Aromatic rings and greasy side chains share this site on a BLUF domain-containing protein from Sphingomonas glacialis with a histidine, a serine and a charged arginine. The chemical problem is to cover the nonpolar surface while giving the polar groups partners in place of the water they lose.

Target: MALRRFIGNIPPMIHSLLYVSTQAFTPADADATIARIVTGSRRRNVRFGVTGALIATARRFAQVIEGPSDSIATLFASIRFDPSHRDVTVLLADTISERRFGEWSLAYHGLAPYLEHVVAPMVASRTVTERDGHRLISVMRYLAAEPIWASTVHTTAES

Starting minibinder: MKETIKSLKEEAEGLRSTAAIFKRLGINDPALLNEQREKADVAIDYVVDLLDEPEGFNPEDVKQLKKLLPAFIKVWDAFS

Folding the sequences together gives this model.
């Protein structure tokens, strides 16, 4: 089955890109700014055939996007020029055989110090080991897939 | 396999209880806090490893593993 799928009807290659960045807005503006980014990204990414996840920590972004090569290139050019963040650093760029995400979503938004602790050094060093980059993608995948994270986006209000 | 889930749940509960004790007693020694965060880090890594290679887990066990990930992250945060 899998061999025939690759030989007889080979799907387009899926490109994957992981980047991190520093938010360029104040904490007071964060909720409104992130809501606007998510709303715009959801519509755009469906149109481009792009799946993935965004994490918004207290001061950082991390995002993985997956899709057709031209879509990823066009989308990332727009991301790099977005004034909502700075120090945009691509940590991993590769091709994959299967999508890891069913859609594009905000996997996490909040003040969780753990995620800030993970992401902040990657922005500062502008590099990550392949293992640590893939670990971050796995965390993003499982946070995006679990419905309980919808309530953790509001964790500061509930703790 | 069910023993693994049980052990992870007990670890999460133990860390949560320790965080409550630290808060109640006003414990803020950086080394003690970091020791607890490292335990949560190890657990987070282990849960992610299991989710990436879920051999031997039925769908309900996978669902429980997925709930444990945010639980350990929350515990890590409690020691920050």
């Amino acid at each position: 089955m899998a061999l025939r799928r690759f030989i007889g009807n080979i799907p387009p290659m899926i490109h994957s890109l992981l980047y991190v960045s520093t938010q360029a807005f104040t904490p007071a503006d964060a909720d409104a700014t992130i809501a606007r980014i998510v709303t715009g990204s959801r519509r755009r990414n469906v149109r481009f055939g792009v799946t993935g996840a965004l994490i918004a920590t207290a001061r950082r972004f991390a995002q993985v996007i997956e899709g057709p090569s031209d879509s990823i290139a066009t989308l990332f050019a727009s991301i790099r020029f977005d004034p909502s963040h700075r120090d945009v650093t691509v940590l991993l760029a590769d091709t994959i055989s299967e999508r890891r995400f069913g859609e594009w979503s905000l996997a996490y938004h909040g003040l969780a110090p753990y995620l800030e602790h993970v992401v902040a050094p990657m922005v500062a060093s502008r590099t990550v080991t392949e293992r640590d980059g893939h670990r971050l993608i796995s965390v993003m995948r499982y946070l995006a897939a679990e419905p309980i994270w919808a309530s953790t986006v509001h964790t500061t209000a509930e703790s | 396999m069910k023993e693994t889930i049980k052990s992870l749940k007990e670890e999460a509960e133990g860390l949560r209880s320790t965080a409550a004790i630290f808060k109640r007693l006003g414990i803020n020694d950086p080394a003690l806090l970091n020791e607890q965060r490292e335990k949560a880090d190890v657990a987070i890594d282990y849960v992610v490893d299991l989710l990436d290679e879920p051999e031997g887990f039925n769908p309900e066990d996978v669902k429980q593993l997925k709930k444990l990930l945010p639980a350990f992250i929350k515990v890590w945060d409690a020691f920050s």

All structures and effects here come from a structure prediction model, with no binding measured. Each mutant is compared with the reference, the best design so far, and its swaps are kept only if it becomes the new reference. Binder residues run from 1 to 80, and every residue numbered above 100 is the target's.

## Mutant 1

Binder V48 rests on target R135, D49 forms a salt bridge with that arginine, and L69 touches Y142. What do V48→A, D49→N and L69→M do?

Prediction: Binding is greatly diminished, and no reliable pose emerges. Losing both bulk and charge beside R135 may be responsible.

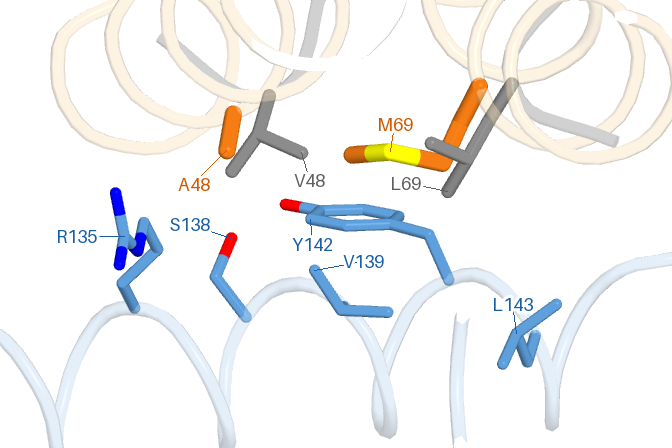
V48→A and L69→M near R135 and Y142, with old side chains gray, new ones orange and target residues blue. Throughout, dashed lines are the polar contacts of just the one model drawn; only those that persist from model to model count as bonds in the text.

## Mutant 2

V48 on helix 2 meets R135, while I73 on helix 3 meets Y114, L143 and W149. What about V48→L and I73→L?

Prediction: The pair sharply diminishes binding, leaving the binder's placement uncertain. Both positions stay hydrophobic, so shape probably matters.

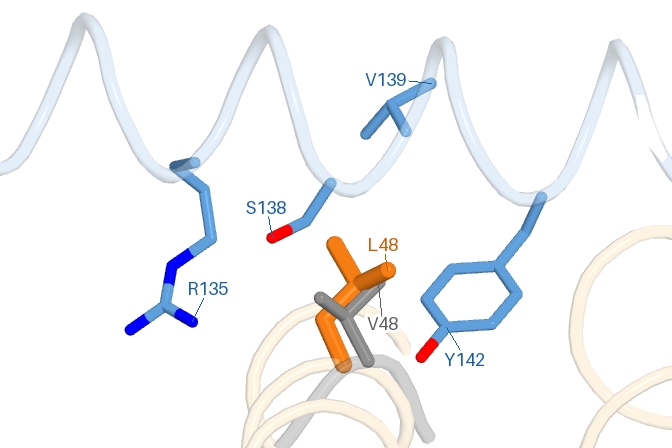
V48→L beside R135, S138, V139 and Y142.

## Mutant 3

On helix 3, L69 lies against Y142 and P70 against W149. How do L69→F and P70→R fare?

Prediction: They boost binding, giving a new reference. F69 reaches V139, Y142 and L143, while R70 stays on W149. The ring plausibly fills the hydrophobic patch better, though replacing proline could also steady the helix.

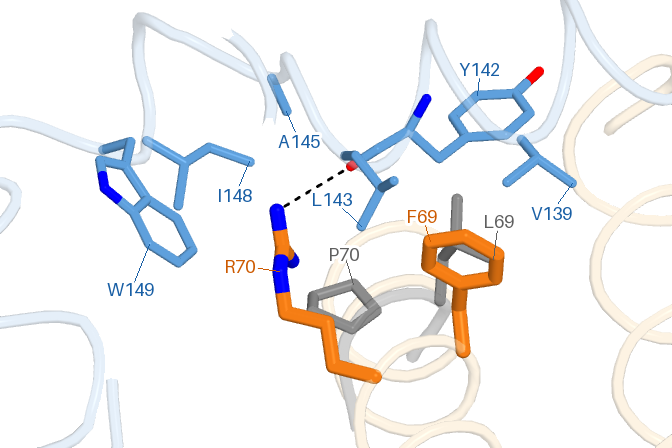
L69→F and P70→R with V139, Y142, L143 and W149.

## Mutant 4

D45 pairs with R135, D52 hydrogen-bonds to S138 and Y142, and F69 covers V139, Y142 and L143. What follows from D45→A, D52→N and F69→G?

Prediction: Binding is severely diminished, with no dependable pose. Two charges and a ring vanish together, so the cause could be any of them.

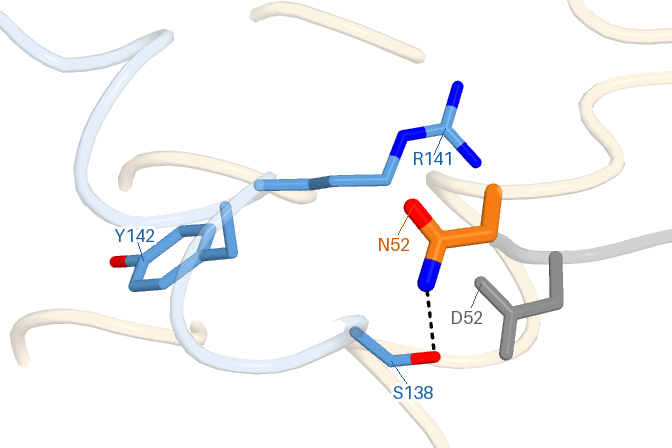
D52→N near S138, R141 and Y142.

## Mutant 5

L51 on helix 2 touches Y142 and bonds to it through the backbone, while F69 spans V139, Y142 and L143. What happens with L51→F and F69→V?

Prediction: This diminishes binding. The binder shifts, V69 reaches only Y142, and positions 51 and 52 lose their hydrogen bonds to it. A ring at 51 apparently cannot substitute for one at 69.

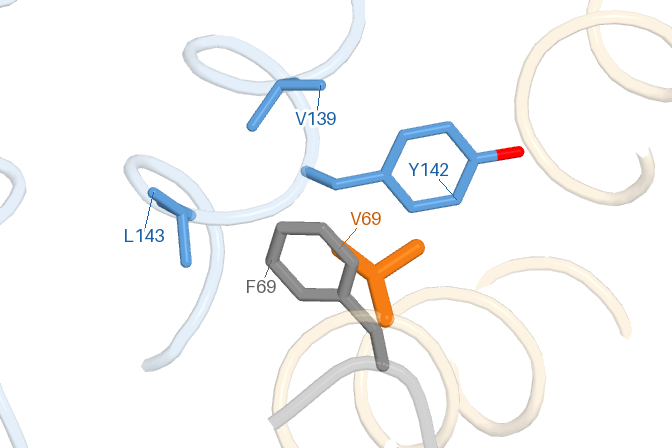
F69→V beside V139, Y142 and L143.

## Mutant 6

R70 touches W149, D77 lies on A112 and P113 and bonds to the Y114 backbone, and terminal S80 meets P113. How about R70→T, D77→E and S80→A?

Prediction: Binding is diminished. Those contacts all survive, and D41 gains a hydrogen bond to H117, so the contacts leave the loss unexplained.

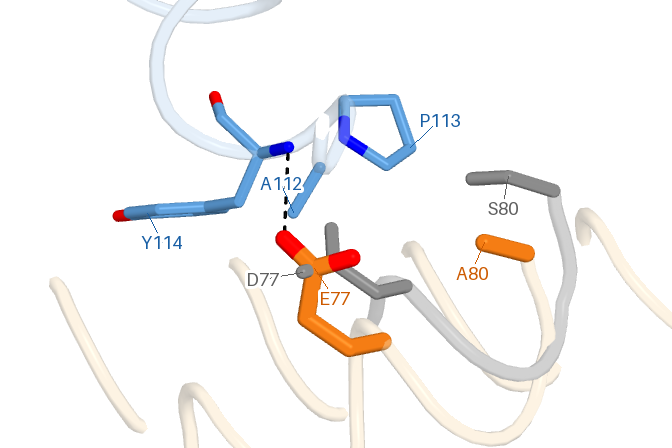
D77→E and S80→A with A112, P113 and Y114.

## Mutant 7

D45 forms a salt bridge with R135, and F69 sits on the patch around Y142. What comes of D45→S and F69→I?

Prediction: Together they diminish binding. S45 offers R135 a neutral hydrogen bond, and I69 misses V139 and L143. New contacts from D41 to Y114 and K66 to Y142 seem insufficient compensation.

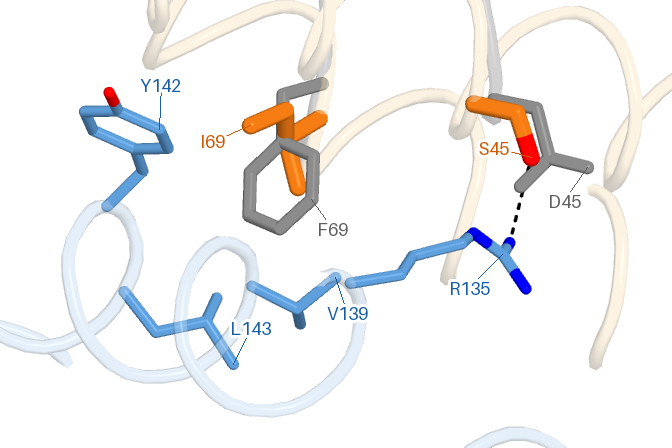
F69→I and D45→S with R135, V139, Y142 and L143.

## Mutant 8

Along helix 2, I44 leans on Y114 and L51 on Y142. What is the effect of I44→V and L51→Y?

Prediction: Binding diminishes steeply, and the model cannot place the binder with confidence. Tyrosine might crowd Y142 while valine covers less of Y114.

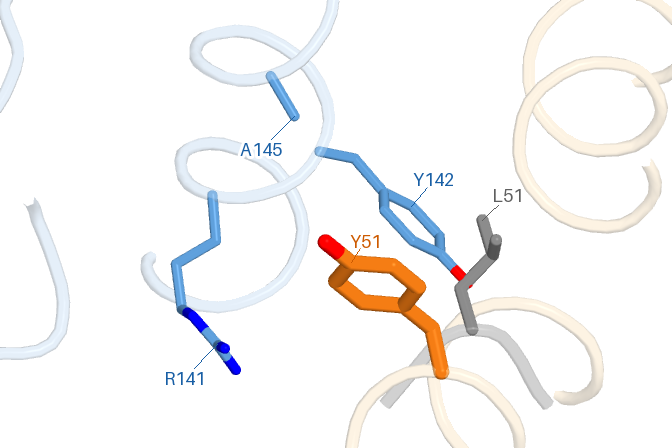
L51→Y near R141, Y142 and A145.

## Mutant 9

D41 grazes Y114, R70 meets W149, and W76 spreads over P113, Y114 and H117. Where do D41→W, R70→L and W76→D lead?

Prediction: The swaps diminish binding. In a shifted pose, W41 and D76 find no lasting partner and L70 only brushes Y142. Trading the broad ring at 76 for a small charge probably sacrifices useful packing.

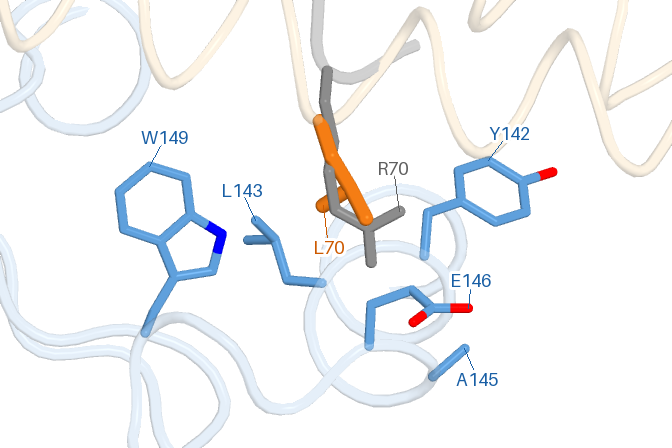
R70→L near Y142, E146 and W149.

## Mutant 10

I44 contacts Y114, and F69 contacts V139, Y142 and L143. What changes with I44→V and F69→L?

Prediction: Binding is diminished. V44 retains Y114, but L69 retains only Y142, although I73 picks up L143. This suggests that phenylalanine's reach matters.

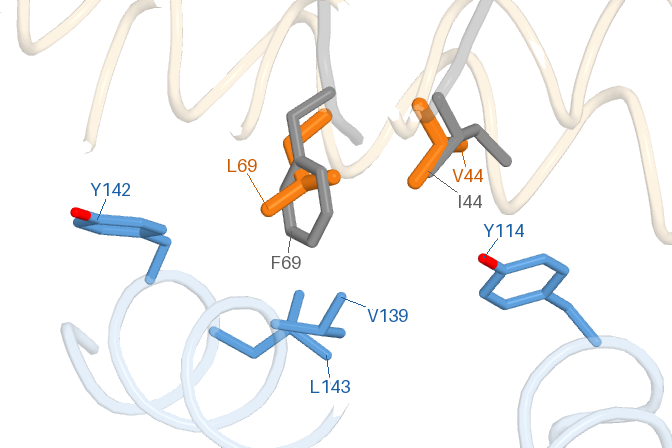
F69→L and I44→V with Y114, V139, Y142 and L143.

## Mutant 11

D41 skims Y114, D45 pairs with R135, and K66 on helix 3 has no regular partner. What do D41→E, D45→N and K66→Y bring?

Prediction: Binding gets a boost, and this becomes the reference. The longer E41 lies on Y114 and hydrogen-bonds to H117. N45 trades the salt bridge for a backbone hydrogen bond to R135, and Y66 settles against Y142 and A145. Wider coverage may explain the gain, though no swap is tested alone.

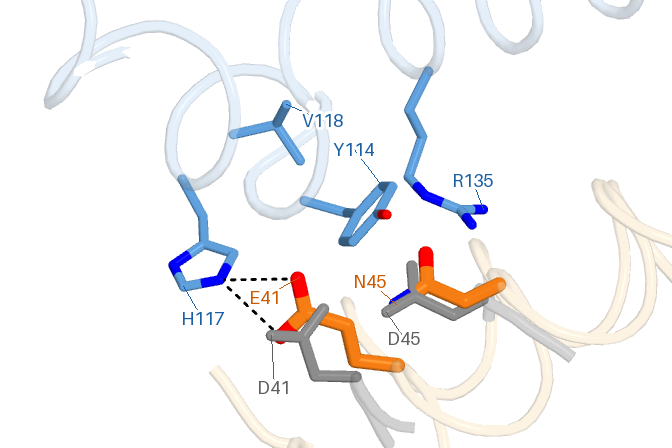
D45→N and D41→E with Y114, H117 and R135.

## Mutant 12

D49 makes a salt bridge with R135, and D52 bonds to S138 and Y142. How do D49→Q and D52→L play out?

Prediction: They greatly diminish binding. The binder moves, Q49 disengages, L52 lands on R135, and N45 loses that arginine. The aspartates' polar contacts may hold helix 2 in register.

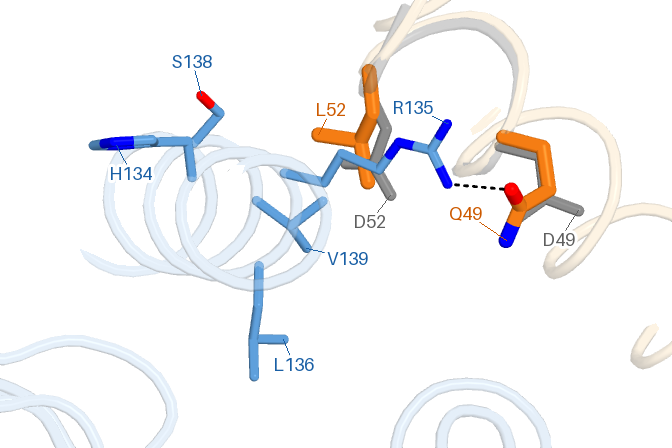
D52→L and D49→Q near R135 and S138, with the old binder overlaid on the new pose.

## Mutant 13

R16 on helix 1 lacks a stable target contact, F69 covers its hydrophobic patch, and D77 touches P113 and bonds to the Y114 backbone. What about R16→K, F69→L and D77→E?

Prediction: Binding is sharply diminished. K16 stays unengaged and E77 keeps the bond, but L69 hardly reaches Y142. Lost ring packing is a likely contributor.

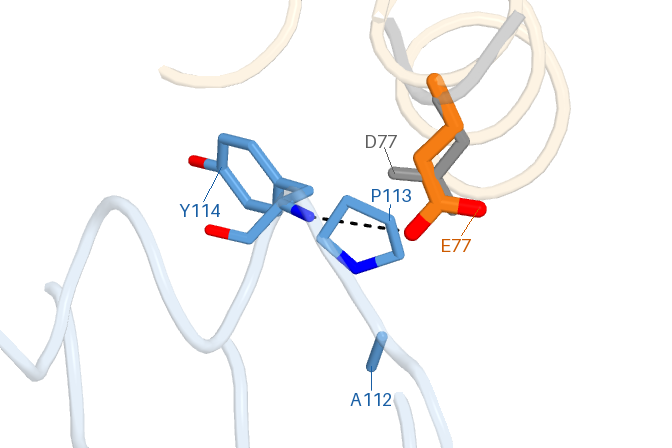
D77→E beside A112, P113 and Y114.

## Mutant 14

L51 and D52 both touch and hydrogen-bond to Y142, and D52 also bonds to S138. What results from L51→A and D52→S?

Prediction: These diminish binding severely. A51 still touches Y142 and S52 still bonds to it, but the S138 bond disappears, as do the backbone bonds from 51 and N45. Smaller side chains may seat the helix less securely.

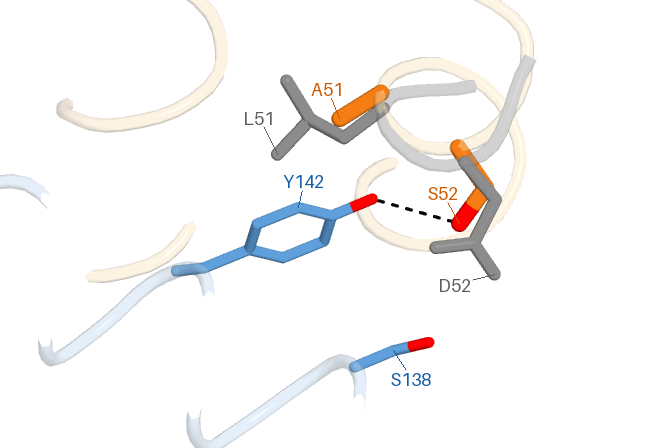
D52→S and L51→A with S138 and Y142.

## Mutant 15

D52 engages S138 and Y142, and in this reference R70 bonds to the backbone of Y142, L143 and E146. How do D52→M and R70→W fare?

Prediction: Binding is greatly diminished, without a trustworthy pose. The largely nonpolar replacements presumably cannot reproduce those hydrogen bonds.

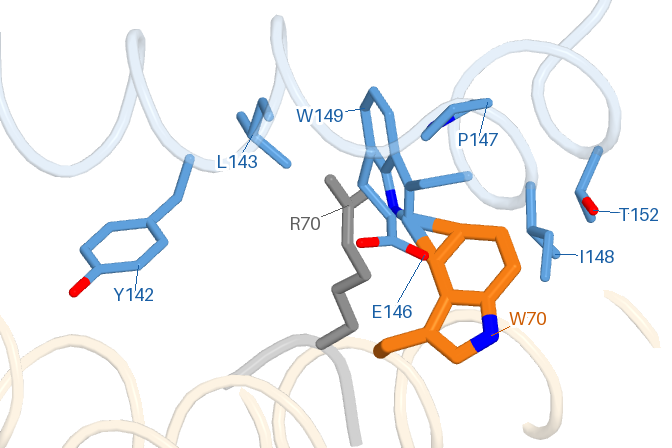
R70→W near Y142, L143, E146 and W149.

## Mutant 16

I44 meets Y114, L51 meets Y142, and K74 on helix 3 has no consistent target contact. What happens with I44→V, L51→I and K74→S?

Prediction: The trio diminishes binding. V44 and I51 keep their neighbors and S74 stays free, but the backbone bond from 51 to Y142 is lost. Isoleucine's branching near the backbone may disturb that geometry.

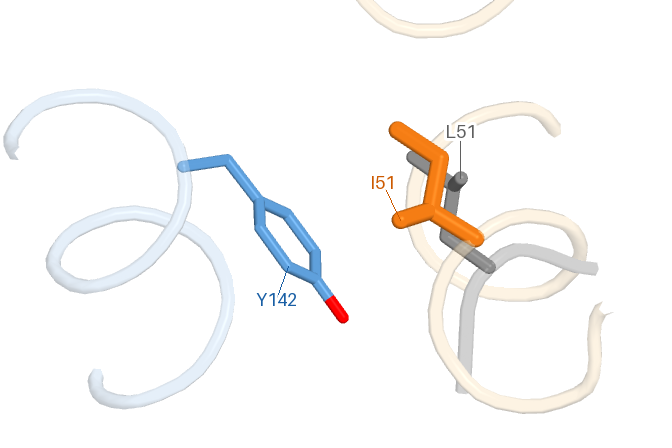
L51→I beside Y142.

## Mutant 17

E41 bonds to H117 and joins I44 on Y114, while V48 now rests on Y142. What do E41→D, I44→V and V48→A do?

Prediction: Binding diminishes drastically, and the pose is unresolved. Shortening three side chains along helix 2 probably leaves gaps.

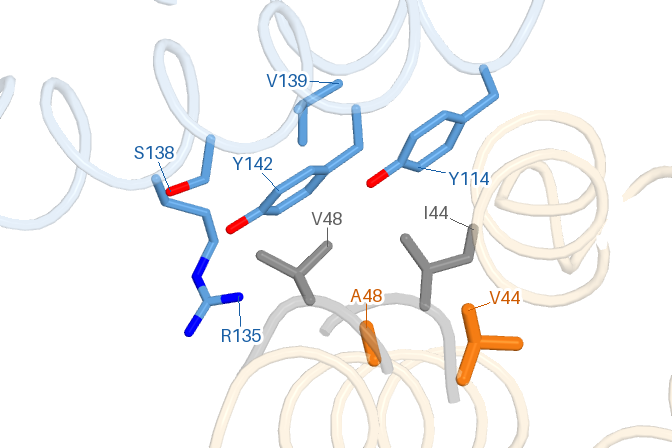
V48→A and I44→V near Y114, R135 and Y142, with the mutant overlaid on the earlier pose.

## Mutant 18

I21 and L25 sit on helix 1, neither in sustained contact with the target. What comes of I21→T and L25→K?

Prediction: They boost binding, and both are kept. Neither new residue engages the target, so contacts do not explain the gain. More polar side chains may simply suit this part of the binder.

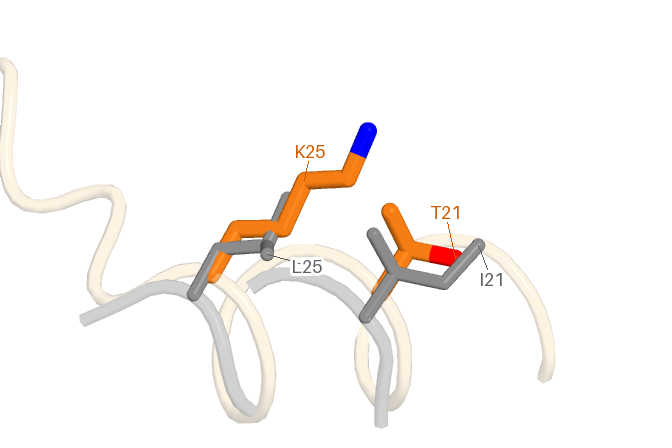
I21→T and L25→K, with no target residue close enough to draw.

## What this target wants

Mutant 18 is the best design overall and is predicted to boost binding greatly over the start. It carries I21→T, L25→K, D41→E, D45→N, K66→Y, L69→F and P70→R.

Final minibinder: MKETIKSLKEEAEGLRSTAATFKRKGINDPALLNEQREKAEVAINYVVDLLDEPEGFNPEDVKQLYKLFRAFIKVWDAFS

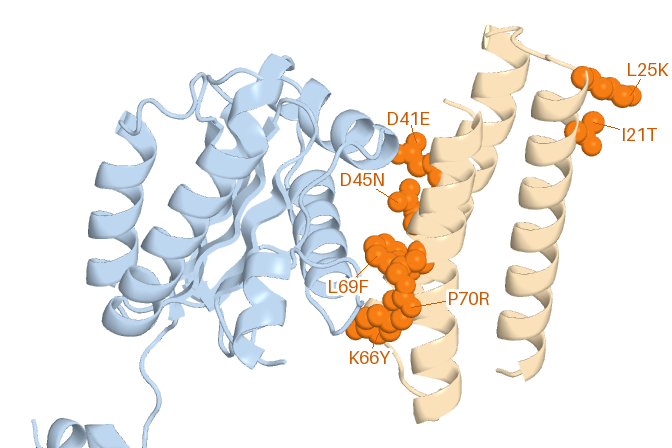
The final complex, with the target pale blue, the binder pale orange and side chains changed from the start as orange spheres.

Because swaps always come in groups, preferences at single positions are inferences. The predictions favor surrounding target Y142 with aliphatic V48 and L51 and aromatic Y66 and F69, the last also reaching V139 and L143. Around Y114, they favor I44, I73 and the broad ring of W76.

The favored polar partners are E41 for H117, D49 and N45 for R135, D52 for S138 and Y142, and D77 for the Y114 backbone, with R70 beside W149. The predictions argue against losing the rings at 69 or 76, replacing D52, shortening the packing residues of helix 2, or assuming that any hydrophobic side chain will do at 48, 51 or 73.